# Side-chain replacements in a minibinder against cysteine dioxygenase

The surface that this binder covered, on a cysteine dioxygenase from Thermomonosporaceae, was assembled from helix, strand and loop. It combined aromatic and small aliphatic side chains with a scattering of polar and charged ones.

Target sequence: MVPDLTMRGQDDPHGRTITARPPTVGQLAARVRDLAARPSDWWRRVVFDDAGPVHVPLDAPDGVRLWLTTWPPGHGATVHGQVSTLLAGELAEVAIAADGVTERPLRANRVRVHGGPQTLTNPGPAFAVSLHAA

Starting binder, 72 residues: SEEELKEKVLDILDQIMEAINNGESEEAIEAIFSQLREEVRRSRPDWPKAVFRYMEAGDRSSMLLAILRHIR

Modelled complex:
């Protein structure tokens, strides 16, 4: 949630002003890319629950939401992040059109930008893990 | 004991993740993966065949997730 306030400075009594601003999509993508490249920072946070996808929040700077989603085989959910990447396993984007349902596989370790909600499903036989930011 | 095995496998997993984080060579990383495969083959031959198929196929991410799921 972006605050309704105007931009303001963040004073440091040791000599500099820091302002809190919403991140750009490019900054979100860079953060997702950097974290995806450092699995020791997230792999212990992975949660396995056969009942369905689980969203696990991660520590993030102010104004950034960052989370993992774990996906049991055959399960799906709609995700509302602006940026995502597939970390492990298989995921596909599900699109519903007038002429049917299509599934488009995601590429691993490729950062994607989204203009709206995505419906994802795990078509594979193992759990999948994805990283999301907003 | 079962707890000692879990700790050993988790330690090998930590080594893999740290090696990746540190940008170690592919040979060094693969050596640790081979250590993990051998430990799982020795200690858990009773695990589902799917786990061993991921190990044989060289699909590192699927292998890691399958092992992590079954050790926790």
């Amino acid at each position: 949630m972006v605050p309704d306030l105007t931009m303001r400075g963040q004073d440091d009594p040791h000599g500099r002003t820091i302002t809190a601003r919403p991140p750009t999509v490019g900054q979100l993508a860079a953060r997702v890319r950097d974290l995806a490249a450092r699995p020791s920072d997230w792999w212990r946070r992975v949660v396995f629950d056969d009942a369905g996808p689980v969203h696990v929040p991660l520590d993030a700077p102010d104004g950034v939401r960052l989370w993992l989603t774990t996906w049991p085989p055959g399960h799906g959910a709609t995700v509302h992040g602006q940026v995502s990447t597939l970390l492990a396993g298989e995921l596909a984007e599900v699109a519903i059109a007038a002429d049917g349902v299509t599934e488009r596989p995601l590429r691993a370790n490729r950062v994607r930008v989204h203009g709206g909600p995505q419906t994802l499903t795990n078509p594979g036989p193992a759990f999948a893990v994805s990283l999301h930011a907003a | 004991s079962e707890e000692e095995l879990k700790e050993k496998v988790l330690d090998i997993l930590d080594q893999i993740m740290e090696a990746i984080n540190n940008g170690e060579s592919e040979e060094a990383i693969e050596a640790i993966f081979s250590q993990l495969r051998e430990e799982v083959r020795r200690s858990r031959p009773d695990w589902p065949k799917a786990v061993f198929r991921y190990m044989e196929a060289g699909d590192r991410s699927s292998m890691l997730l399958a092992i992590l799921r079954h050790i926790r």

Helix 1 of the binder lay against target Arg38, Pro39, Ser40, Trp43 and Arg44. Helix 4 covered the area around target Phe48, Ala88 and Phe127, while helix 3 reached target Pro125 and Ala126.

Every structure and effect described here came from computation, not measurement. Each variant was built from, and compared with, the parent sequence, meaning the best design up to that point.

## p.Arg69Met

Binder Arg69, in helix 4, rested on target Phe48 and Phe127 and formed a salt bridge with Asp50. For the p.Arg69Met variant, predicted affinity fell relative to the parent sequence. No reliable bound arrangement emerged, so the new contacts were unknown. Methionine is long and flexible but neutral, which suggested that a positive charge near target Asp50 mattered.

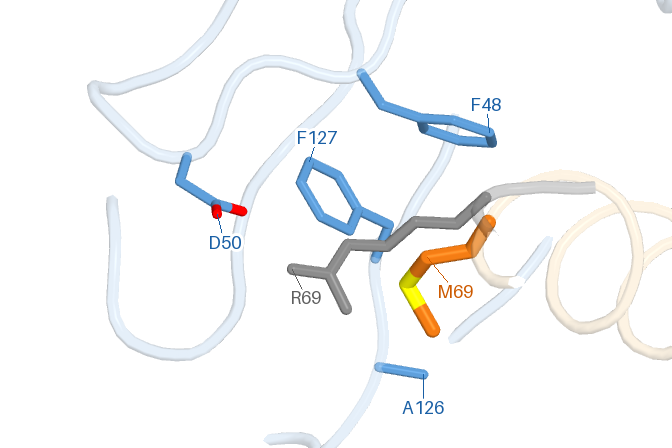
The p.Arg69Met replacement, with the old side chain in gray, the new one in orange, and target Phe48, Asp50, Ala126 and Phe127 in blue. These views use one predicted model apiece and draw its polar contacts as dashes; the description keeps to bonds found in a majority of the models.

## p.Arg72Gln

Arg72, in the loop that ended the binder, hydrogen-bonded to the backbone of target Val46. In the p.Arg72Gln variant, the modelled hold on the target was essentially unchanged, and the parent sequence was kept. Gln72 leaned on target Phe48 instead, a contact that may have made up for the lost bond.

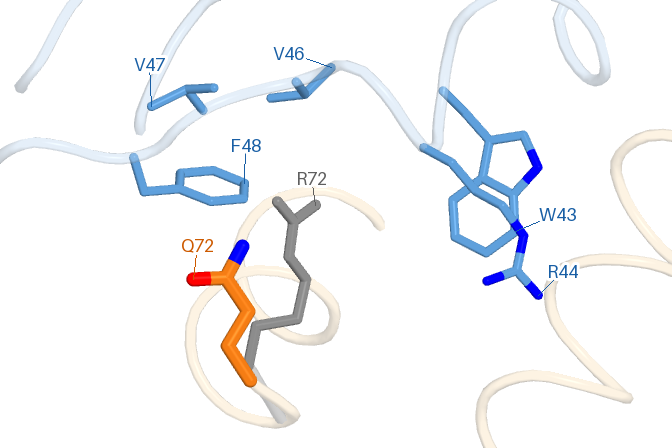
The p.Arg72Gln replacement beside target Trp43, Arg44, Val46 and Phe48.

## p.Asp14Glu

In binder helix 1, Asp14 made a hydrogen bond to target Trp43 and a salt bridge with Arg44. The p.Asp14Glu replacement left the predicted hold looser than that of the parent sequence, and the binder's placement was uncertain. Glutamate has the same charge but an extra methylene, so reach was the likely problem.

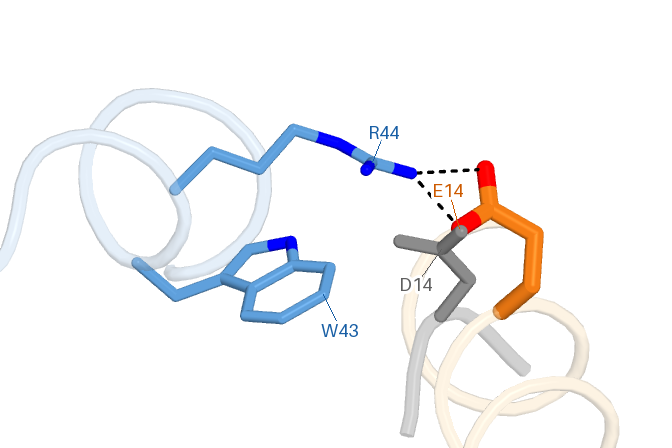
The p.Asp14Glu replacement with target Trp43 and Arg44.

## p.Arg72Trp

This variant put tryptophan in place of binder Arg72, the partner of the target Val46 backbone. By prediction, p.Arg72Trp left the design binding less tightly than the parent sequence. The model gave no dependable contacts, but a rigid indole may have fitted poorly where flexible, polar arginine and glutamine were tolerated.

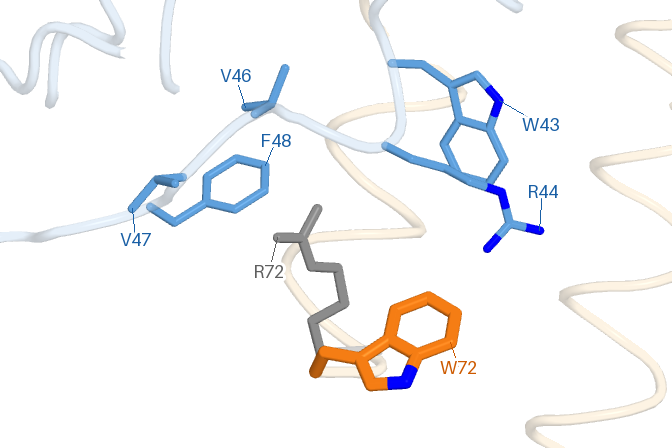
The p.Arg72Trp replacement near target Trp43, Val46 and Phe48.

## p.Arg69Gln + p.Arg72Glu

Two binder arginines changed together: Arg69, which touched target Phe48, Phe127 and Asp50, and Arg72, which bonded to the backbone of target Val46. In computed binding, the pair made the design inferior to the parent sequence. Its position on the target was unresolved. The shift toward negative charge near target Asp50 may have hurt, although neither replacement could be blamed individually.

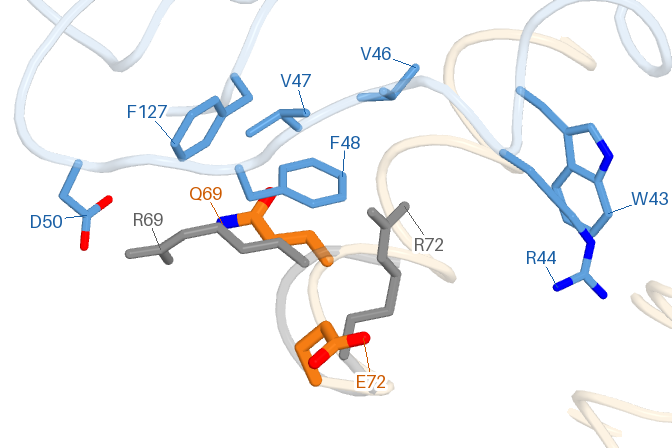
The p.Arg69Gln + p.Arg72Glu replacements with target Val46, Phe48, Asp50 and Phe127.

## p.Met17Val

Binder Met17, in helix 1, lay across target Pro39, Ser40 and Trp43. The p.Met17Val replacement yielded a binder expected to grip less firmly than the parent sequence. No trustworthy complex was available to show why. Valine is short, branches close to the backbone and favors helices less, so it may have both left a gap and strained the helix.

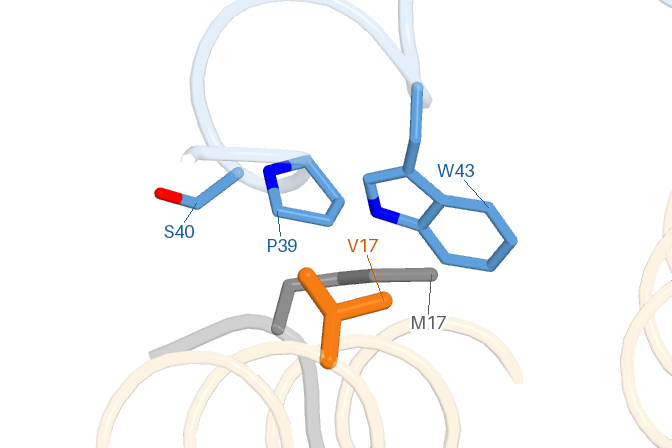
The p.Met17Val replacement facing target Pro39, Ser40 and Trp43.

## p.Leu65Glu

Leu65, in binder helix 4, nestled among target Phe48, Ala88, Phe127, Ala128 and Val129. For the p.Leu65Glu variant, computed affinity dropped below that of the parent sequence, without a well-defined binding position. Taking a carboxylate out of water and into such nonpolar surroundings was probably costly.

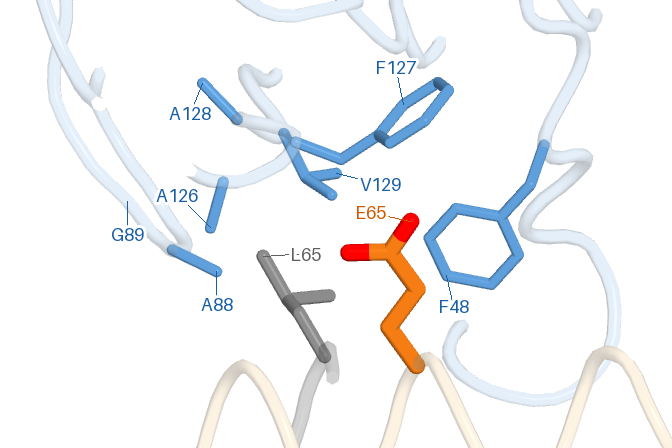
The p.Leu65Glu replacement among target Phe48, Ala88, Phe127 and Val129.

## p.Asp14Tyr

Here tyrosine replaced binder Asp14, the polar partner of target Trp43 and Arg44. In the p.Asp14Tyr variant, the predicted hold was weaker than in the parent sequence. Its contacts could not be read reliably. Tyrosine is bulky and cannot form a salt bridge, and together with the glutamate result this suggested a preference for a short acidic side chain.

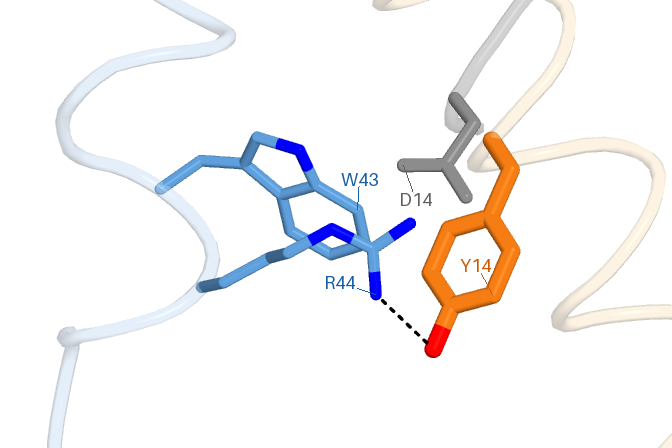
The p.Asp14Tyr replacement beside target Trp43 and Arg44.

## p.Met17Trp

Binder Met17, which covered target Pro39, Ser40 and Trp43, became tryptophan. The p.Met17Trp replacement left the modelled hold looser than that of the parent sequence, with the bound geometry in doubt. Since both smaller and larger nonpolar residues had lost ground, methionine's pliable shape probably counted for more than hydrophobicity alone.

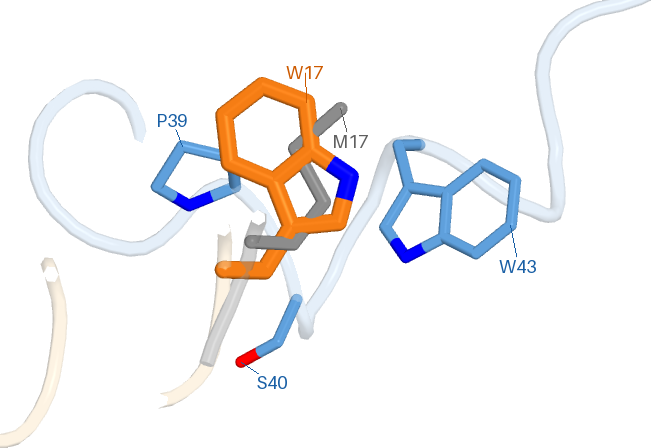
The p.Met17Trp replacement with target Pro39, Ser40 and Trp43.

## p.Glu18Gln + p.Arg69Pro

Binder Glu18, in helix 1, only grazed target Ser40, whereas binder Arg69 engaged target Phe48, Phe127 and Asp50. The prediction was that p.Glu18Gln + p.Arg69Pro left the design binding less tightly than the parent sequence. No clear interface emerged. Proline was the likelier cause, because it removes the charge and disrupts helical hydrogen bonding, but the replacements were not tested separately.

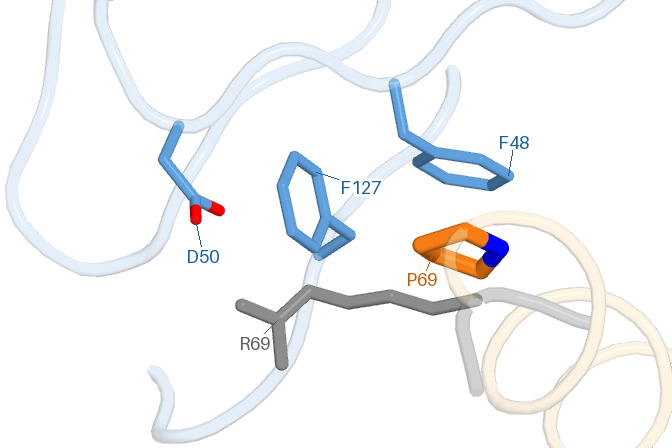
The p.Arg69Pro replacement near target Phe48, Asp50 and Phe127.

## p.Leu10Val + p.Asp14Glu

Leu10 and Asp14, a turn apart in binder helix 1, both touched target Trp43, and the aspartate also paired with target Arg44. In predicted binding, p.Leu10Val + p.Asp14Glu made the design inferior to the parent sequence. The binder could not be placed with assurance. Glutamate had been unfavorable on its own, so the result said little about valine.

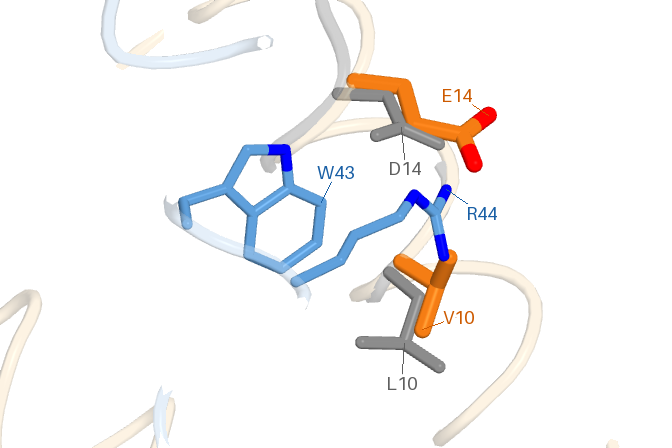
The p.Leu10Val + p.Asp14Glu variant laid onto the earlier design's pose, with target Trp43 and Arg44.

## p.Leu10Val + p.Leu65Asn

Binder Leu10 sat against target Trp43, and binder Leu65 occupied the patch around target Phe48, Ala88 and Val129. Together, p.Leu10Val + p.Leu65Asn yielded a binder computed to grip less firmly than the parent sequence. Its contacts were indeterminate. A polar amide plausibly suited the nonpolar patch poorly, though the shorter valine could also have contributed.

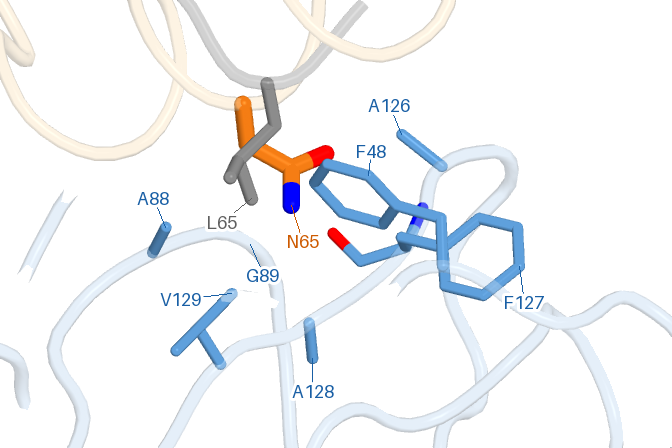
The p.Leu65Asn replacement among target Phe48, Ala88, Phe127 and Val129.

## p.Leu65Arg

Arginine took the place of binder Leu65, against target Phe48, Phe127 and their nonpolar neighbors. For the p.Leu65Arg variant, expected affinity fell relative to the parent sequence, and no convincing complex formed in the model. With both charges disfavored, this site appeared to need a hydrocarbon side chain.

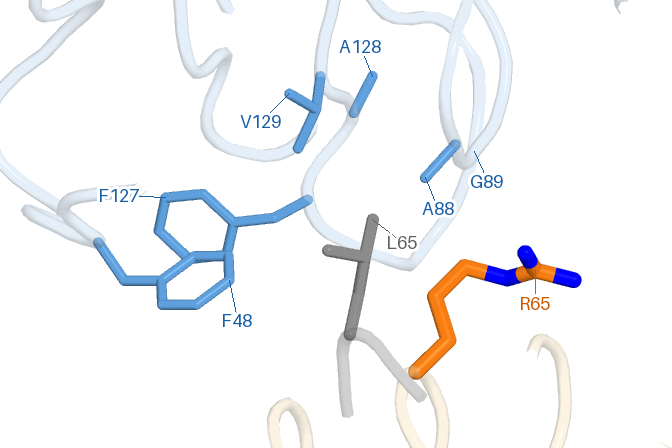
The p.Leu65Arg replacement with target Phe48, Ala88, Phe127 and Val129.

## p.Arg72Phe

Binder Arg72, hydrogen-bonded to the main chain of target Val46, became phenylalanine. In the p.Arg72Phe variant, the computed hold was weaker than in the parent sequence. The structure was too uncertain to interpret, but the similar result with tryptophan implied that aromatic bulk was unwelcome at this end of the binder.

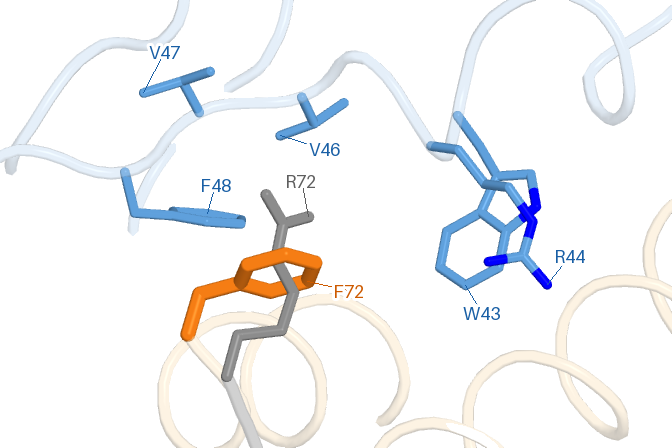
The p.Arg72Phe replacement beside target Trp43, Arg44, Val46 and Phe48.

## p.Leu68Gln + p.Arg69Lys

In binder helix 4, Leu68 lay against target Trp43 and Phe48, while Arg69 met target Phe48, Phe127 and Asp50. The p.Leu68Gln + p.Arg69Lys pair left the predicted hold far tighter, and this variant became the parent sequence.

Gln68 stayed against both target rings and added a hydrogen bond to Trp43. Lys69 still touched target Phe48 and Phe127, though it lacked the salt bridge in this model. Elsewhere, binder Ala50 met target Pro125, and binder Tyr54 and Ser62 hydrogen-bonded to target Glu90 and the Gly89 backbone, respectively. Binder Leu13, Met17 and Asn21 lost their respective packing against target Trp43, Ser40 and Arg38.

These scattered changes suggested that the binder had settled differently, perhaps helped by an amide that could both pack and bond. Neither replacement could be credited alone.

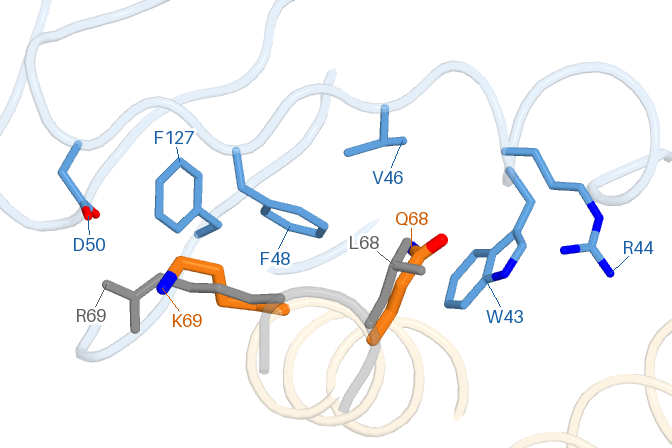
The p.Leu68Gln + p.Arg69Lys replacements with target Trp43, Phe48, Asp50 and Phe127.

## p.Asn21Ser

In the new parent sequence, Asn21 of binder helix 1 merely brushed target Ser40. By prediction, p.Asn21Ser left the design binding more tightly, and it was carried forward with Gln68 and Lys69.

Ser21 lay against target Arg38, made a backbone hydrogen bond with it, and bonded to both the side chain and backbone of target Ser40. The small hydroxyl probably allowed a closer approach than the amide had. Binder Gln68 meanwhile lost its hydrogen bond to target Trp43, so that bond seemed dispensable.

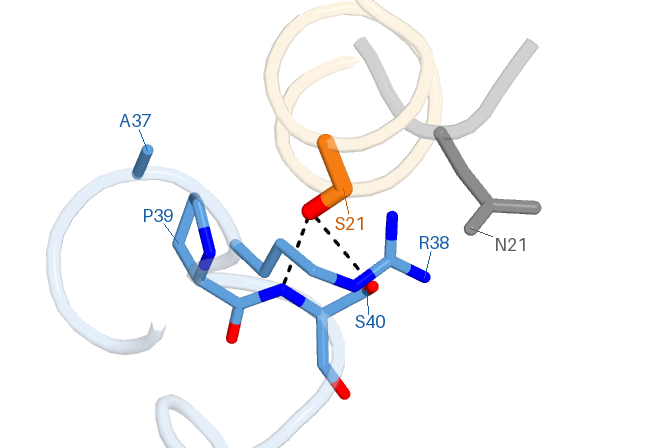
The p.Asn21Ser replacement beside target Ala37, Arg38, Pro39 and Ser40.

## p.Gln68Arg

Binder Gln68 now rested on target Trp43 and Phe48. In modelled binding, p.Gln68Arg made the design inferior to the parent sequence, so glutamine stayed.

Arg68 kept that packing and hydrogen-bonded to the backbone of target Arg44. Binder Asp14 gained a bond to target Trp43, but binder Arg72 lost its bond to the target Val46 backbone. The contacts alone did not explain the decline, although binder arginines at 68 and 72 may have crowded or repelled each other.

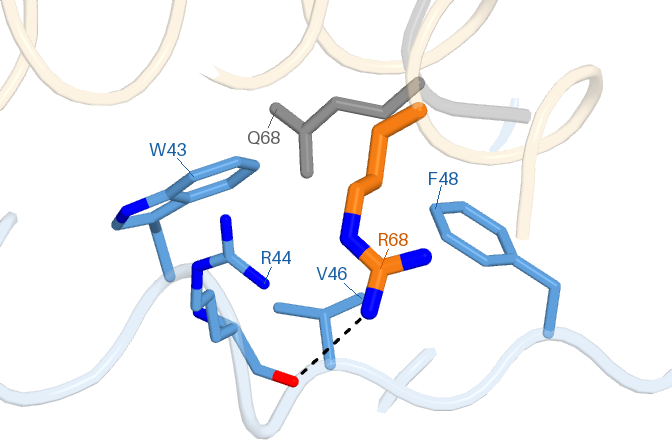
The p.Gln68Arg replacement with target Trp43, Arg44, Val46 and Phe48.

## The resulting design: p.Asn21Ser + p.Leu68Gln + p.Arg69Lys

The best design carried these three replacements. It was predicted to bind far better than the starting binder, and its interface was modelled with confidence.

Final sequence: SEEELKEKVLDILDQIMEAISNGESEEAIEAIFSQLREEVRRSRPDWPKAVFRYMEAGDRSSMLLAIQKHIR

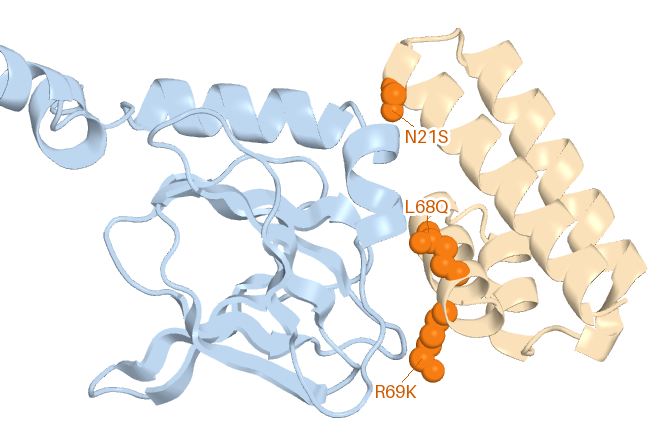
The whole final complex, with the target in pale blue, the binder in pale orange and the side chains that differ from the start as orange spheres.

Some contacts varied between models. In the final complex, binder Lys69 did form a salt bridge with target Asp50, and binder Leu13 and Met17 again touched target Trp43 and Ser40, respectively. Binder Asp14 was not among the main contacts.

## What this target wanted from a binder

Along binder helix 1, the predictions favored nonpolar cover for target Trp43 and Pro39, supplied by Leu10, Leu13, Met17 and Ile20. Flexible methionine outperformed valine and tryptophan at position 17, and a small serine at 21 suited target Arg38 and Ser40. Aspartate was preferred to glutamate or tyrosine at binder position 14, even though its contacts did not persist.

Along binder helix 4, they favored leucine at 65 against target Phe48, Ala88 and Val129. They also favored Gln68 and Lys69 as a pair, spanning target Trp43, Phe48 and Phe127 with a positive charge near Asp50. Binder position 72 suited a flexible polar residue, with arginine ultimately bonding to the backbone of target Trp43, Arg44 and Val46.

On the binder, the predictions argued against either charge at 65, arginine at 68, loss of the positive charge at 69 and aromatic rings at 72.